A binder for this site on the VOC domain-containing protein faced a problem of mixed chemistry. Nonpolar side chains, which favor burial, lay among charged groups and backbone amides, which give up water at a cost unless they find new partners.

The target sequence was: MNIARLDHLVLTVTDIQRSCDFYERVLGFGITSFEENRKALTFGNQKINLHEAGKEFEPKAKAPIPGSADLCFIAKEPLDDVVTHLRNLAIPIEEGPVVCTGATSSILSVYIRDPDENLIEISNEIKK

The starting minibinder was: QSEFELFKKAVLDFYEEYLKPKGIKFLDLDIKNPINYFAYFKTTLEHYTDDADEYIEEFIEYYKERQ

Backbone model:
């Protein structure tokens, strides 16, 4: 068996519009609607589908709990611009800049929270 | 952390003298660990110039001279 990629994941949230507003405003994600009442977050060649807690589409995760996610995104901007952007939006930086282990390299990360208190890591890759 | 304060000051002085005149931007973040601060300095240079390795080597020599 040879899996090529993770195509998408589902994030379960307490309020769809509040999450859309956060990810668009803070992370610059696109918002797409599909089917009559579904939302997805888009960035690069990736997407995250959103489910509203208690109104999840079937089939679904066994325990679709808002706030249960840890997500790491690689930013194209240098971290000084990321930090300036977050400060301008009054988004608290919970930790970092700190060196961490990424999927393909060491990364330099800052950590924030989304509206459901999911942990969001925003990182630059460290060459070498 | 007087050694870290000397290191941080050397980074900032090198930036002001050699990098800022070249249009490179650098924000002094409140990073309390020298490993994280140097990683931040390096990754910032890598975003702003293709010559980041050369500038890091120059910084290392600059810092040794200030010991």

All structures and effects on binding described here were computed, and however believable, they remain unmeasured predictions. At each step a script made substitutions in the incumbent, the best design so far, and only a superior variant replaced it. The binder had 67 residues; all higher residue numbers below belong to the target, and the rest to the binder.

## Step 1: positions 29 and 48

The first substitutions were Leu29 to His, in a binder loop, and Tyr48 to Asn, on helix 2. Leu29 had rested against the target's Val83 and Pro97, and Tyr48 against Pro78. The variant was far inferior by the score. It could not be placed reliably on the target, perhaps because two largely nonpolar contacts became polar at once.

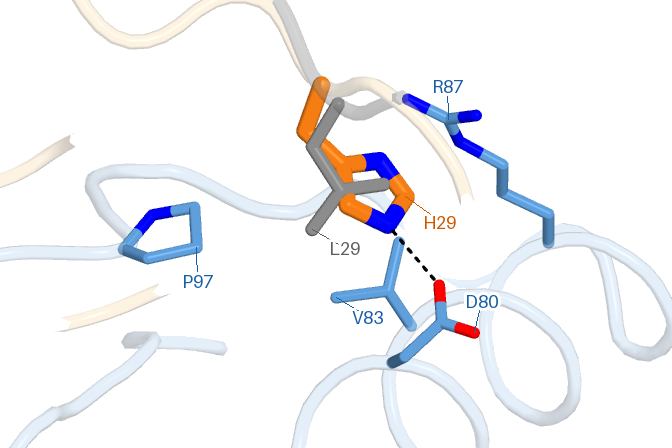
Leu29 to His is shown with the old side chain gray, the new one orange, and target Asp80, Val83, Arg87 and Pro97 blue. Only one of the repeated predictions is pictured each time, with dashes for its possible hydrogen bonds; the description keeps to bonds found in a majority of the models.

## Step 2: positions 4 and 44

Phe4 to Leu altered a helix 1 residue with no lasting target contact, and Thr44 to Asn a helix 2 residue that grazed Asp80. The score was essentially unchanged, so the incumbent stayed. Asn44 and Tyr48 settled against Asp80 and Lys25 paired with Asp81, while Thr43 left Ile126. These shifts may have cancelled out.

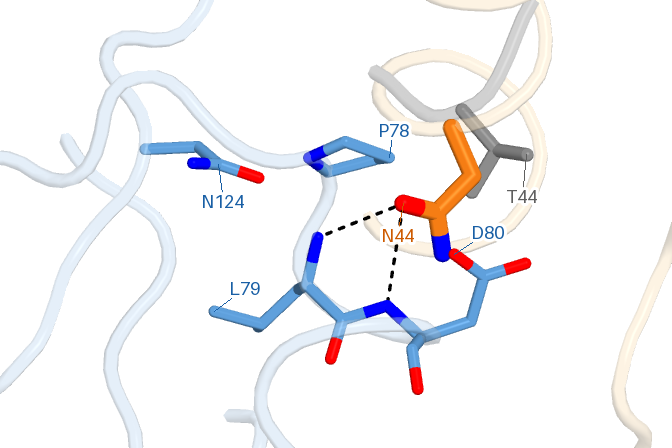
Thr44 to Asn is shown near target Pro78, Leu79, Asp80 and Asn124.

## Step 3: position 29

Leu29 to Met put an unbranched side chain where leucine had met Val83 and Pro97. This proved inferior by the score. Methionine kept both partners, although Thr43 lost Ile126. Its greater flexibility may have made it costlier to hold in place.

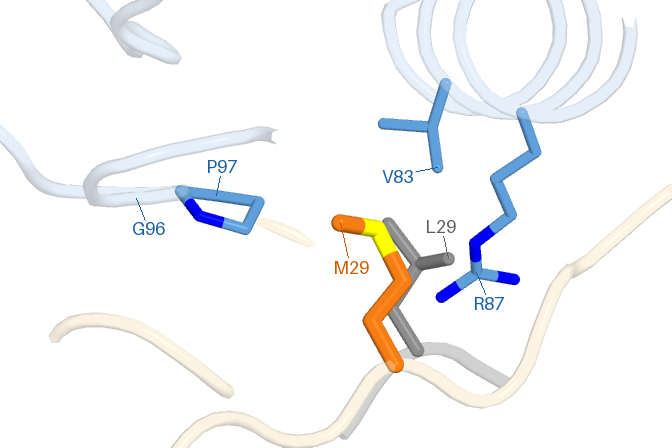
Leu29 to Met is shown near target Val83, Arg87 and Pro97.

## Step 4: positions 36 and 43

Asn36 to Leu and Thr43 to Ala both fell on helix 2. Asn36 had lain against Val98 and hydrogen-bonded to the backbone of Val99, in a target strand; Thr43 had touched Ile126. The result was greatly inferior by the score, and no dependable bound arrangement emerged. Leucine's side chain cannot hydrogen-bond and alanine offers little surface, so either could have been responsible.

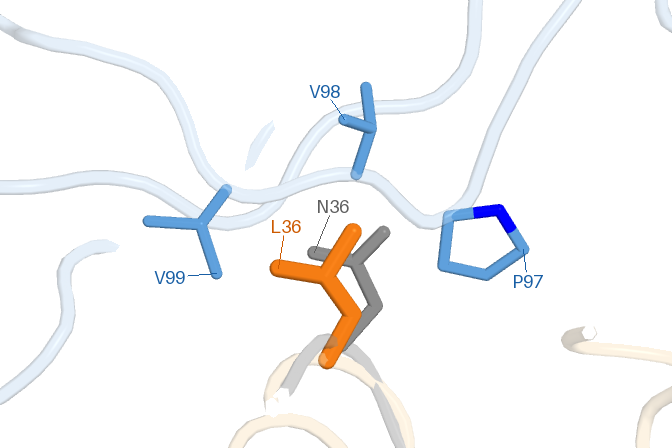
Asn36 to Leu, laid onto the earlier design's pose, is shown near target Pro97, Val98 and Val99.

## Step 5: positions 42 and 47

On the same helix, Lys42 to Val accompanied His47 to Gln. Lys42 had hydrogen-bonded to the backbone of Lys127, and His47 had leaned on Pro78 and Asn124. By the score, the pair was inferior. Val42 made no stable contact, Gln47 kept only Pro78, and Thr43 traded Ile126 for Leu108. Losing the histidine ring's packing was one possible cause.

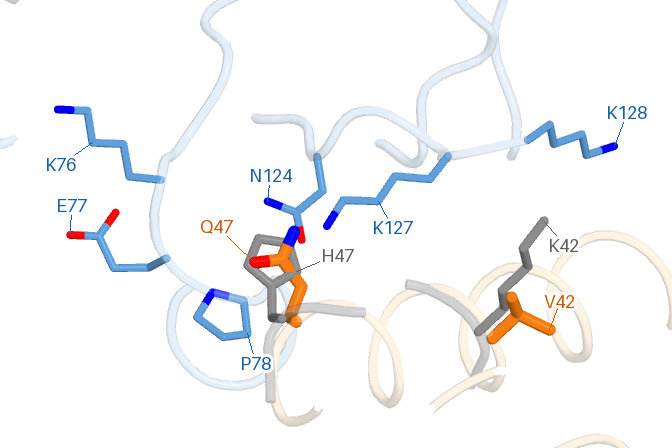
His47 to Gln and Lys42 to Val are shown near target Pro78, Asn124 and Lys127.

## Step 6: positions 36 and 46

Asn36 to Asp changed the residue bonded to the Val99 backbone, and Glu46 to Ser shortened a helix 2 side chain lying along Lys127. The variant scored as inferior. Asp36 touched Val98 and Val99 without the hydrogen bond, plausibly because a carboxylate cannot donate one. Ser46 scarcely reached Lys127, Lys42 lost its backbone bond and Thr43 left Ile126, so the cause remained uncertain.

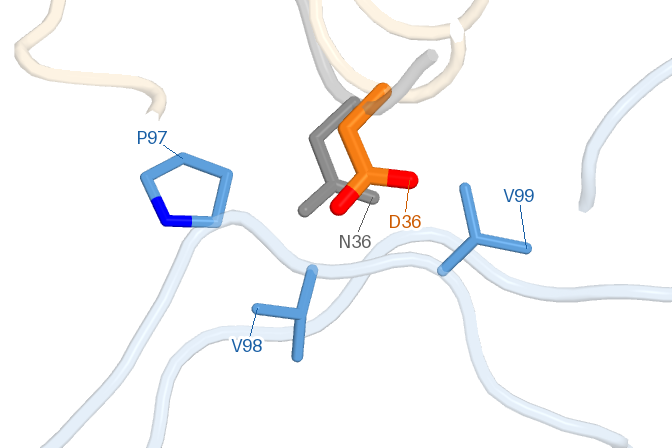
Asn36 to Asp is shown near target Pro97, Val98 and Val99.

## Step 7: position 48

Tyr48 to Arg replaced the ring that had rested on Pro78. The variant was superior by the score and became the incumbent. Arg48 formed salt bridges with Asp80 and Asp81 on the target's helix. The gain belonged to this lone substitution, and probably arose because arginine's broad, positive guanidinium group could engage both neighboring carboxylates.

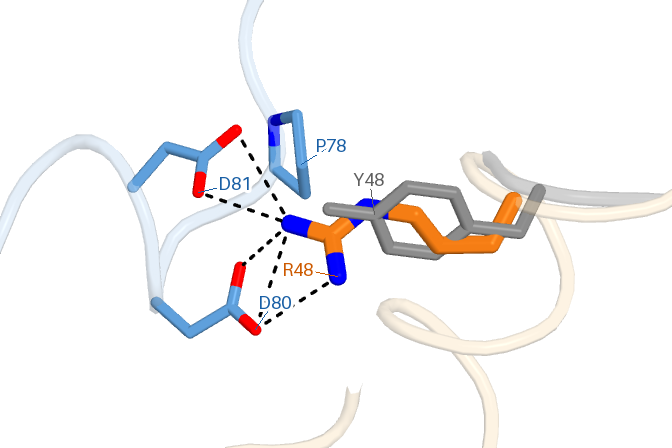
Tyr48 to Arg is shown near target Pro78, Asp80 and Asp81.

## Step 8: positions 47 and 57

His47 to Gln returned, now with Glu57 to Lys. His47 had contacted Pro78 and Asn124, whereas Glu57, on helix 3, had no regular target partner. The score marked this variant as inferior. Gln47 retained Pro78 and hydrogen-bonded to Asn124, but Lys42 lost its bond to Lys127 and Thr43 slipped from Ile126. The new bond apparently did not cover the losses, though the charge reversal at 57 may also have mattered.

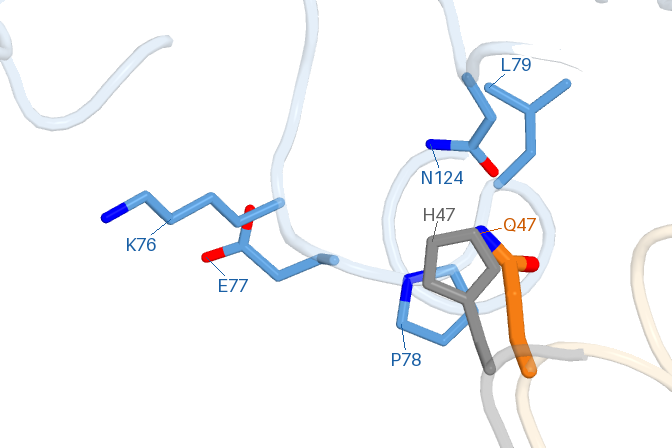
His47 to Gln is shown near target Pro78, Leu79 and Asn124.

## Step 9: position 29

Leu29 to Glu brought a charge to the position beside Val83 and Pro97. It was inferior by the score. Glu29 gave up both partners for a salt bridge with Arg87, while Leu27 gained a backbone hydrogen bond to Asp80 and Arg48 reached Pro78. An ion pair competing with water was probably worth less than the nonpolar packing it replaced.

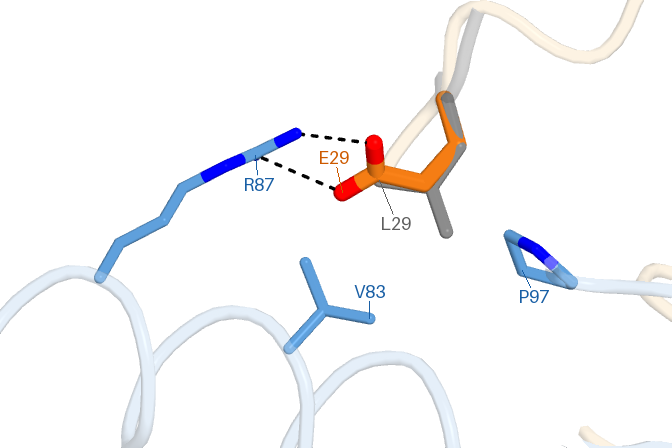
Leu29 to Glu is shown near target Val83, Arg87 and Pro97.

## Step 10: position 29

Leu29 to Met again changed the residue against Val83 and Pro97, this time with Arg48 present. Once more the variant scored as inferior. Met29 touched both residues and Asp80 too, so the contacts alone did not explain the result; leucine's branched shape may simply have fitted better.

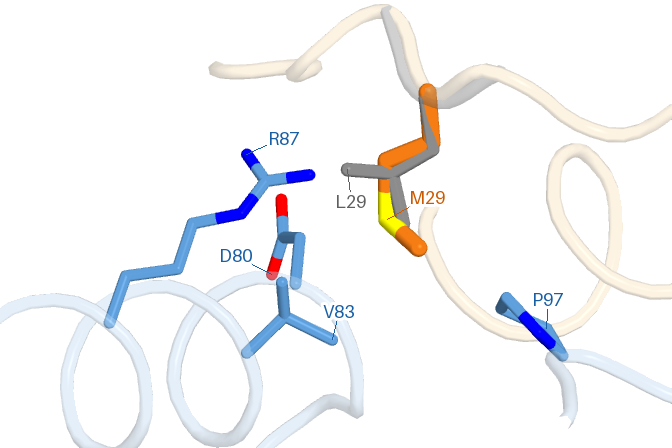
Leu29 to Met is shown near target Asp80, Val83 and Pro97.

## Step 11: positions 43 and 46

Thr43 to Val and Glu46 to Gln changed the chemistry, but hardly the size, of residues touching Ile126 and Lys127 respectively. Superior by the score, the pair was carried forward. Val43 nestled among Leu108, Asn124 and Ile126. Gln46 stayed against Lys127 and hydrogen-bonded to its backbone, as Lys42 ceased to, and Arg48 gained Pro78. A methyl in place of a hydroxyl likely suited the mostly nonpolar patch, and the amide supplied a donor, but neither was tested alone.

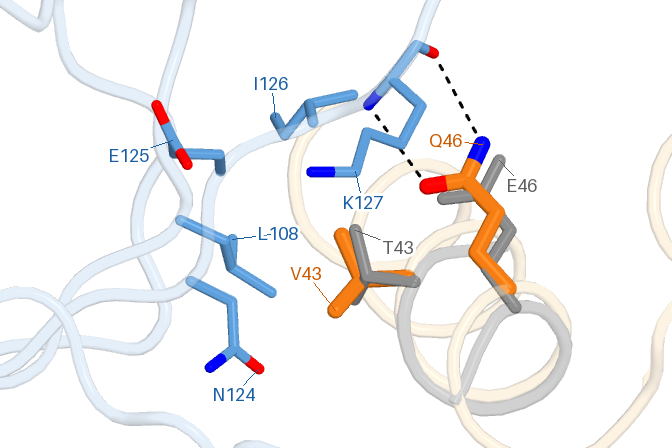
Thr43 to Val and Glu46 to Gln are shown near target Leu108, Asn124, Ile126 and Lys127.

## Step 12: positions 43 and 46

Val43 to Tyr and Gln46 to Trp enlarged the residue among Leu108, Asn124 and Ile126 and the one bonded to Lys127. By the score, this was far inferior. Tyr43 lost Asn124, Trp46 lay on Lys128 without the backbone bond, and Tyr40 picked up Pro97. The rings may have been too bulky to preserve the earlier fit.

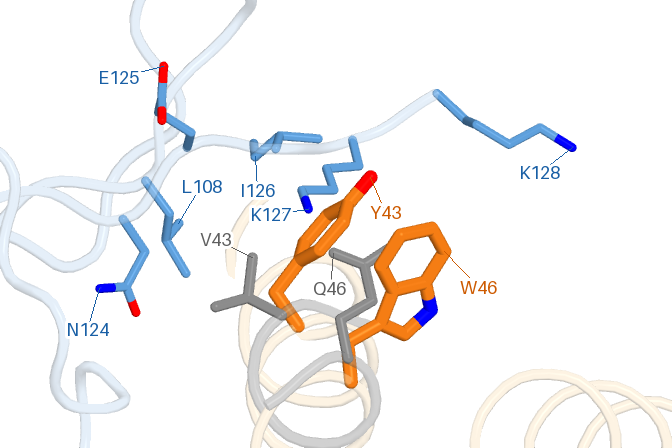
Val43 to Tyr and Gln46 to Trp are shown near target Leu108, Ile126, Lys127 and Lys128.

## Step 13: positions 29 and 39

Leu29 to Val came with Ala39 to Lys. Leu29 by now rested only on Val83, and Ala39, on helix 2, brushed Val99, Leu108 and Ile126. The variant scored as markedly inferior. Val29 touched Pro97, leaving Val83 to Leu27, and Lys39 pressed on Val99. Both Asn36 and Gln46 lost their bonds to the target backbone, suggesting that a long, charged residue in nonpolar surroundings had displaced the helix, although the shorter Val29 may have contributed.

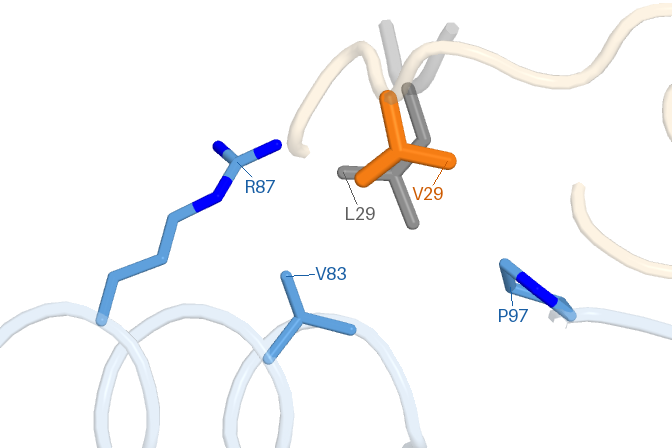
Leu29 to Val is shown near target Val83, Arg87 and Pro97.

## Step 14: positions 42 and 44

Lys42 to Val and Thr44 to Ile replaced residues that only skimmed Ile126 and Asp80 respectively. This variant was superior by the score and took over as incumbent. Ile44 fitted against Pro78 and Asp80, while Val42 remained marginal. The Leu27 backbone bonded to Asp80, and a salt bridge between Lys25 and Asp81 disappeared. Isoleucine's added nonpolar surface was a plausible explanation, though the substitutions were not separated.

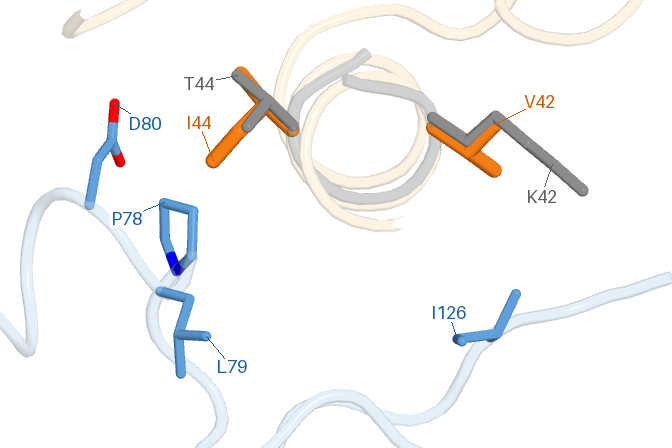
Thr44 to Ile and Lys42 to Val are shown near target Pro78, Asp80 and Ile126.

## Step 15: positions 35 and 40

Ile35 to Ala and Tyr40 to Val trimmed two helix 2 residues. Ile35 had just reached Val99, while Tyr40 had spanned Asp80 and Leu108. The outcome was far inferior by the score, with no trustworthy placement on the target. Valine probably could not fill the tyrosine's space, but Ile35 might also have supported the binder's fold.

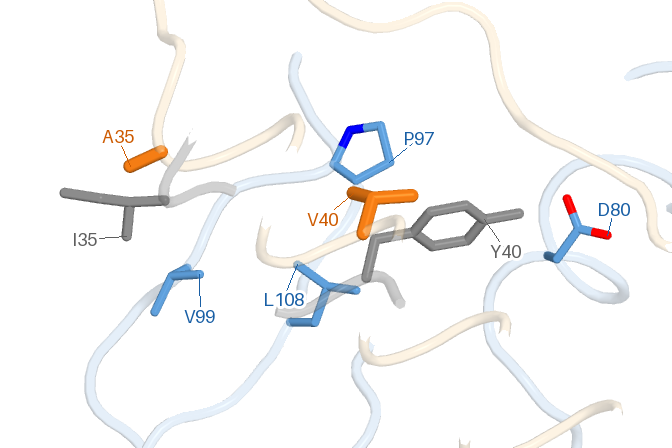
Tyr40 to Val and Ile35 to Ala are shown near target Asp80, Val99 and Leu108.

## Step 16: positions 44 and 47

Ile44 to Phe and His47 to Lys changed two neighbors of Pro78, which had also touched Asp80 and Asn124 respectively. Together they were inferior by the score. Lys47 kept the histidine's partners and bonded to the Lys76 backbone, and Leu29 regained Pro97. However, Phe44 only grazed Asp80 and Leu27 lost its backbone bond, suggesting that the flat ring fitted less well than isoleucine.

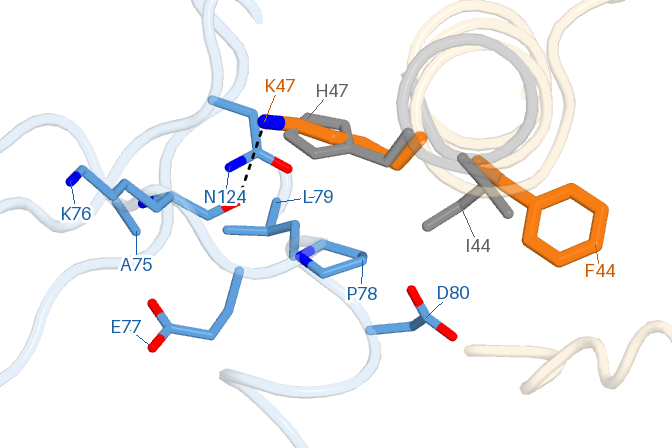
His47 to Lys and Ile44 to Phe are shown near target Lys76, Pro78, Asp80 and Asn124.

## Step 17: positions 31 and 48

Ile31 to Val shortened a loop residue on Pro97, and Arg48 to Lys changed the residue that lay on Pro78 and bridged Asp80 and Asp81. The variant scored as inferior. Val31 kept Pro97, which Leu29 also reached, but Lys48 held only Pro78 and Asp80, and Leu27 lost its backbone bond. Lysine's compact ammonium group was perhaps unable to serve both aspartates.

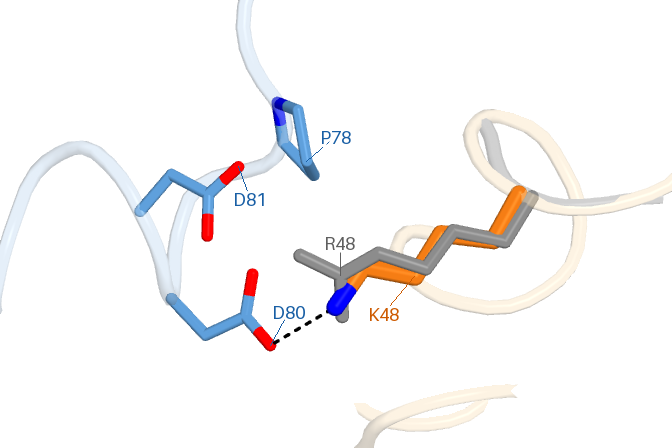
Arg48 to Lys is shown near target Pro78, Asp80 and Asp81.

## The resulting design

The best design came from step 14 and was far superior to the start by the score, with a confidently predicted interface. It carried Lys42 to Val, Thr43 to Val, Thr44 to Ile, Glu46 to Gln and Tyr48 to Arg, all on helix 2.

Its sequence was: QSEFELFKKAVLDFYEEYLKPKGIKFLDLDIKNPINYFAYFVVILQHRTDDADEYIEEFIEYYKERQ

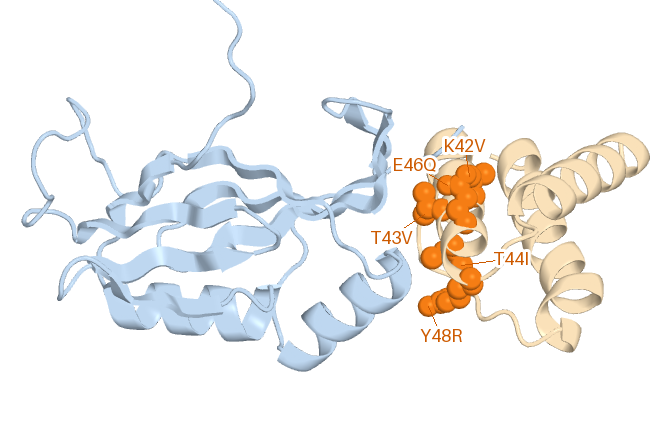
The final complex is shown with the target pale blue, the binder pale orange, and side chains that differ from the start as orange spheres.

## What this target wanted

The predictions favored close packing bordered by specific polar partners. On helix 2, this meant a large ring at 40 across Asp80 and Leu108, compact valine at 43 against Leu108, Asn124 and Ile126, and branched isoleucine at 44 with histidine at 47 around Pro78. In the loop, aliphatic Leu27, Leu29 and Ile31 met Asp80, Val83 and Pro97 respectively. Among polar groups, the predictions favored amides at 36 and 46, bonded to the backbones of Val99 and Lys127, and arginine at 48 facing Asp80 and Asp81, the only gain traced to a single substitution.

The predictions disfavored methionine or glutamate at 29. Less certainly, since these changes came in pairs, they disfavored aromatic bulk at 43, 44 and 46, lysine at 39, a small residue at 40, and replacement of Asn36, His47 or Arg48. An extra hydrogen bond or salt bridge often failed to improve predicted binding when existing packing was lost along with it.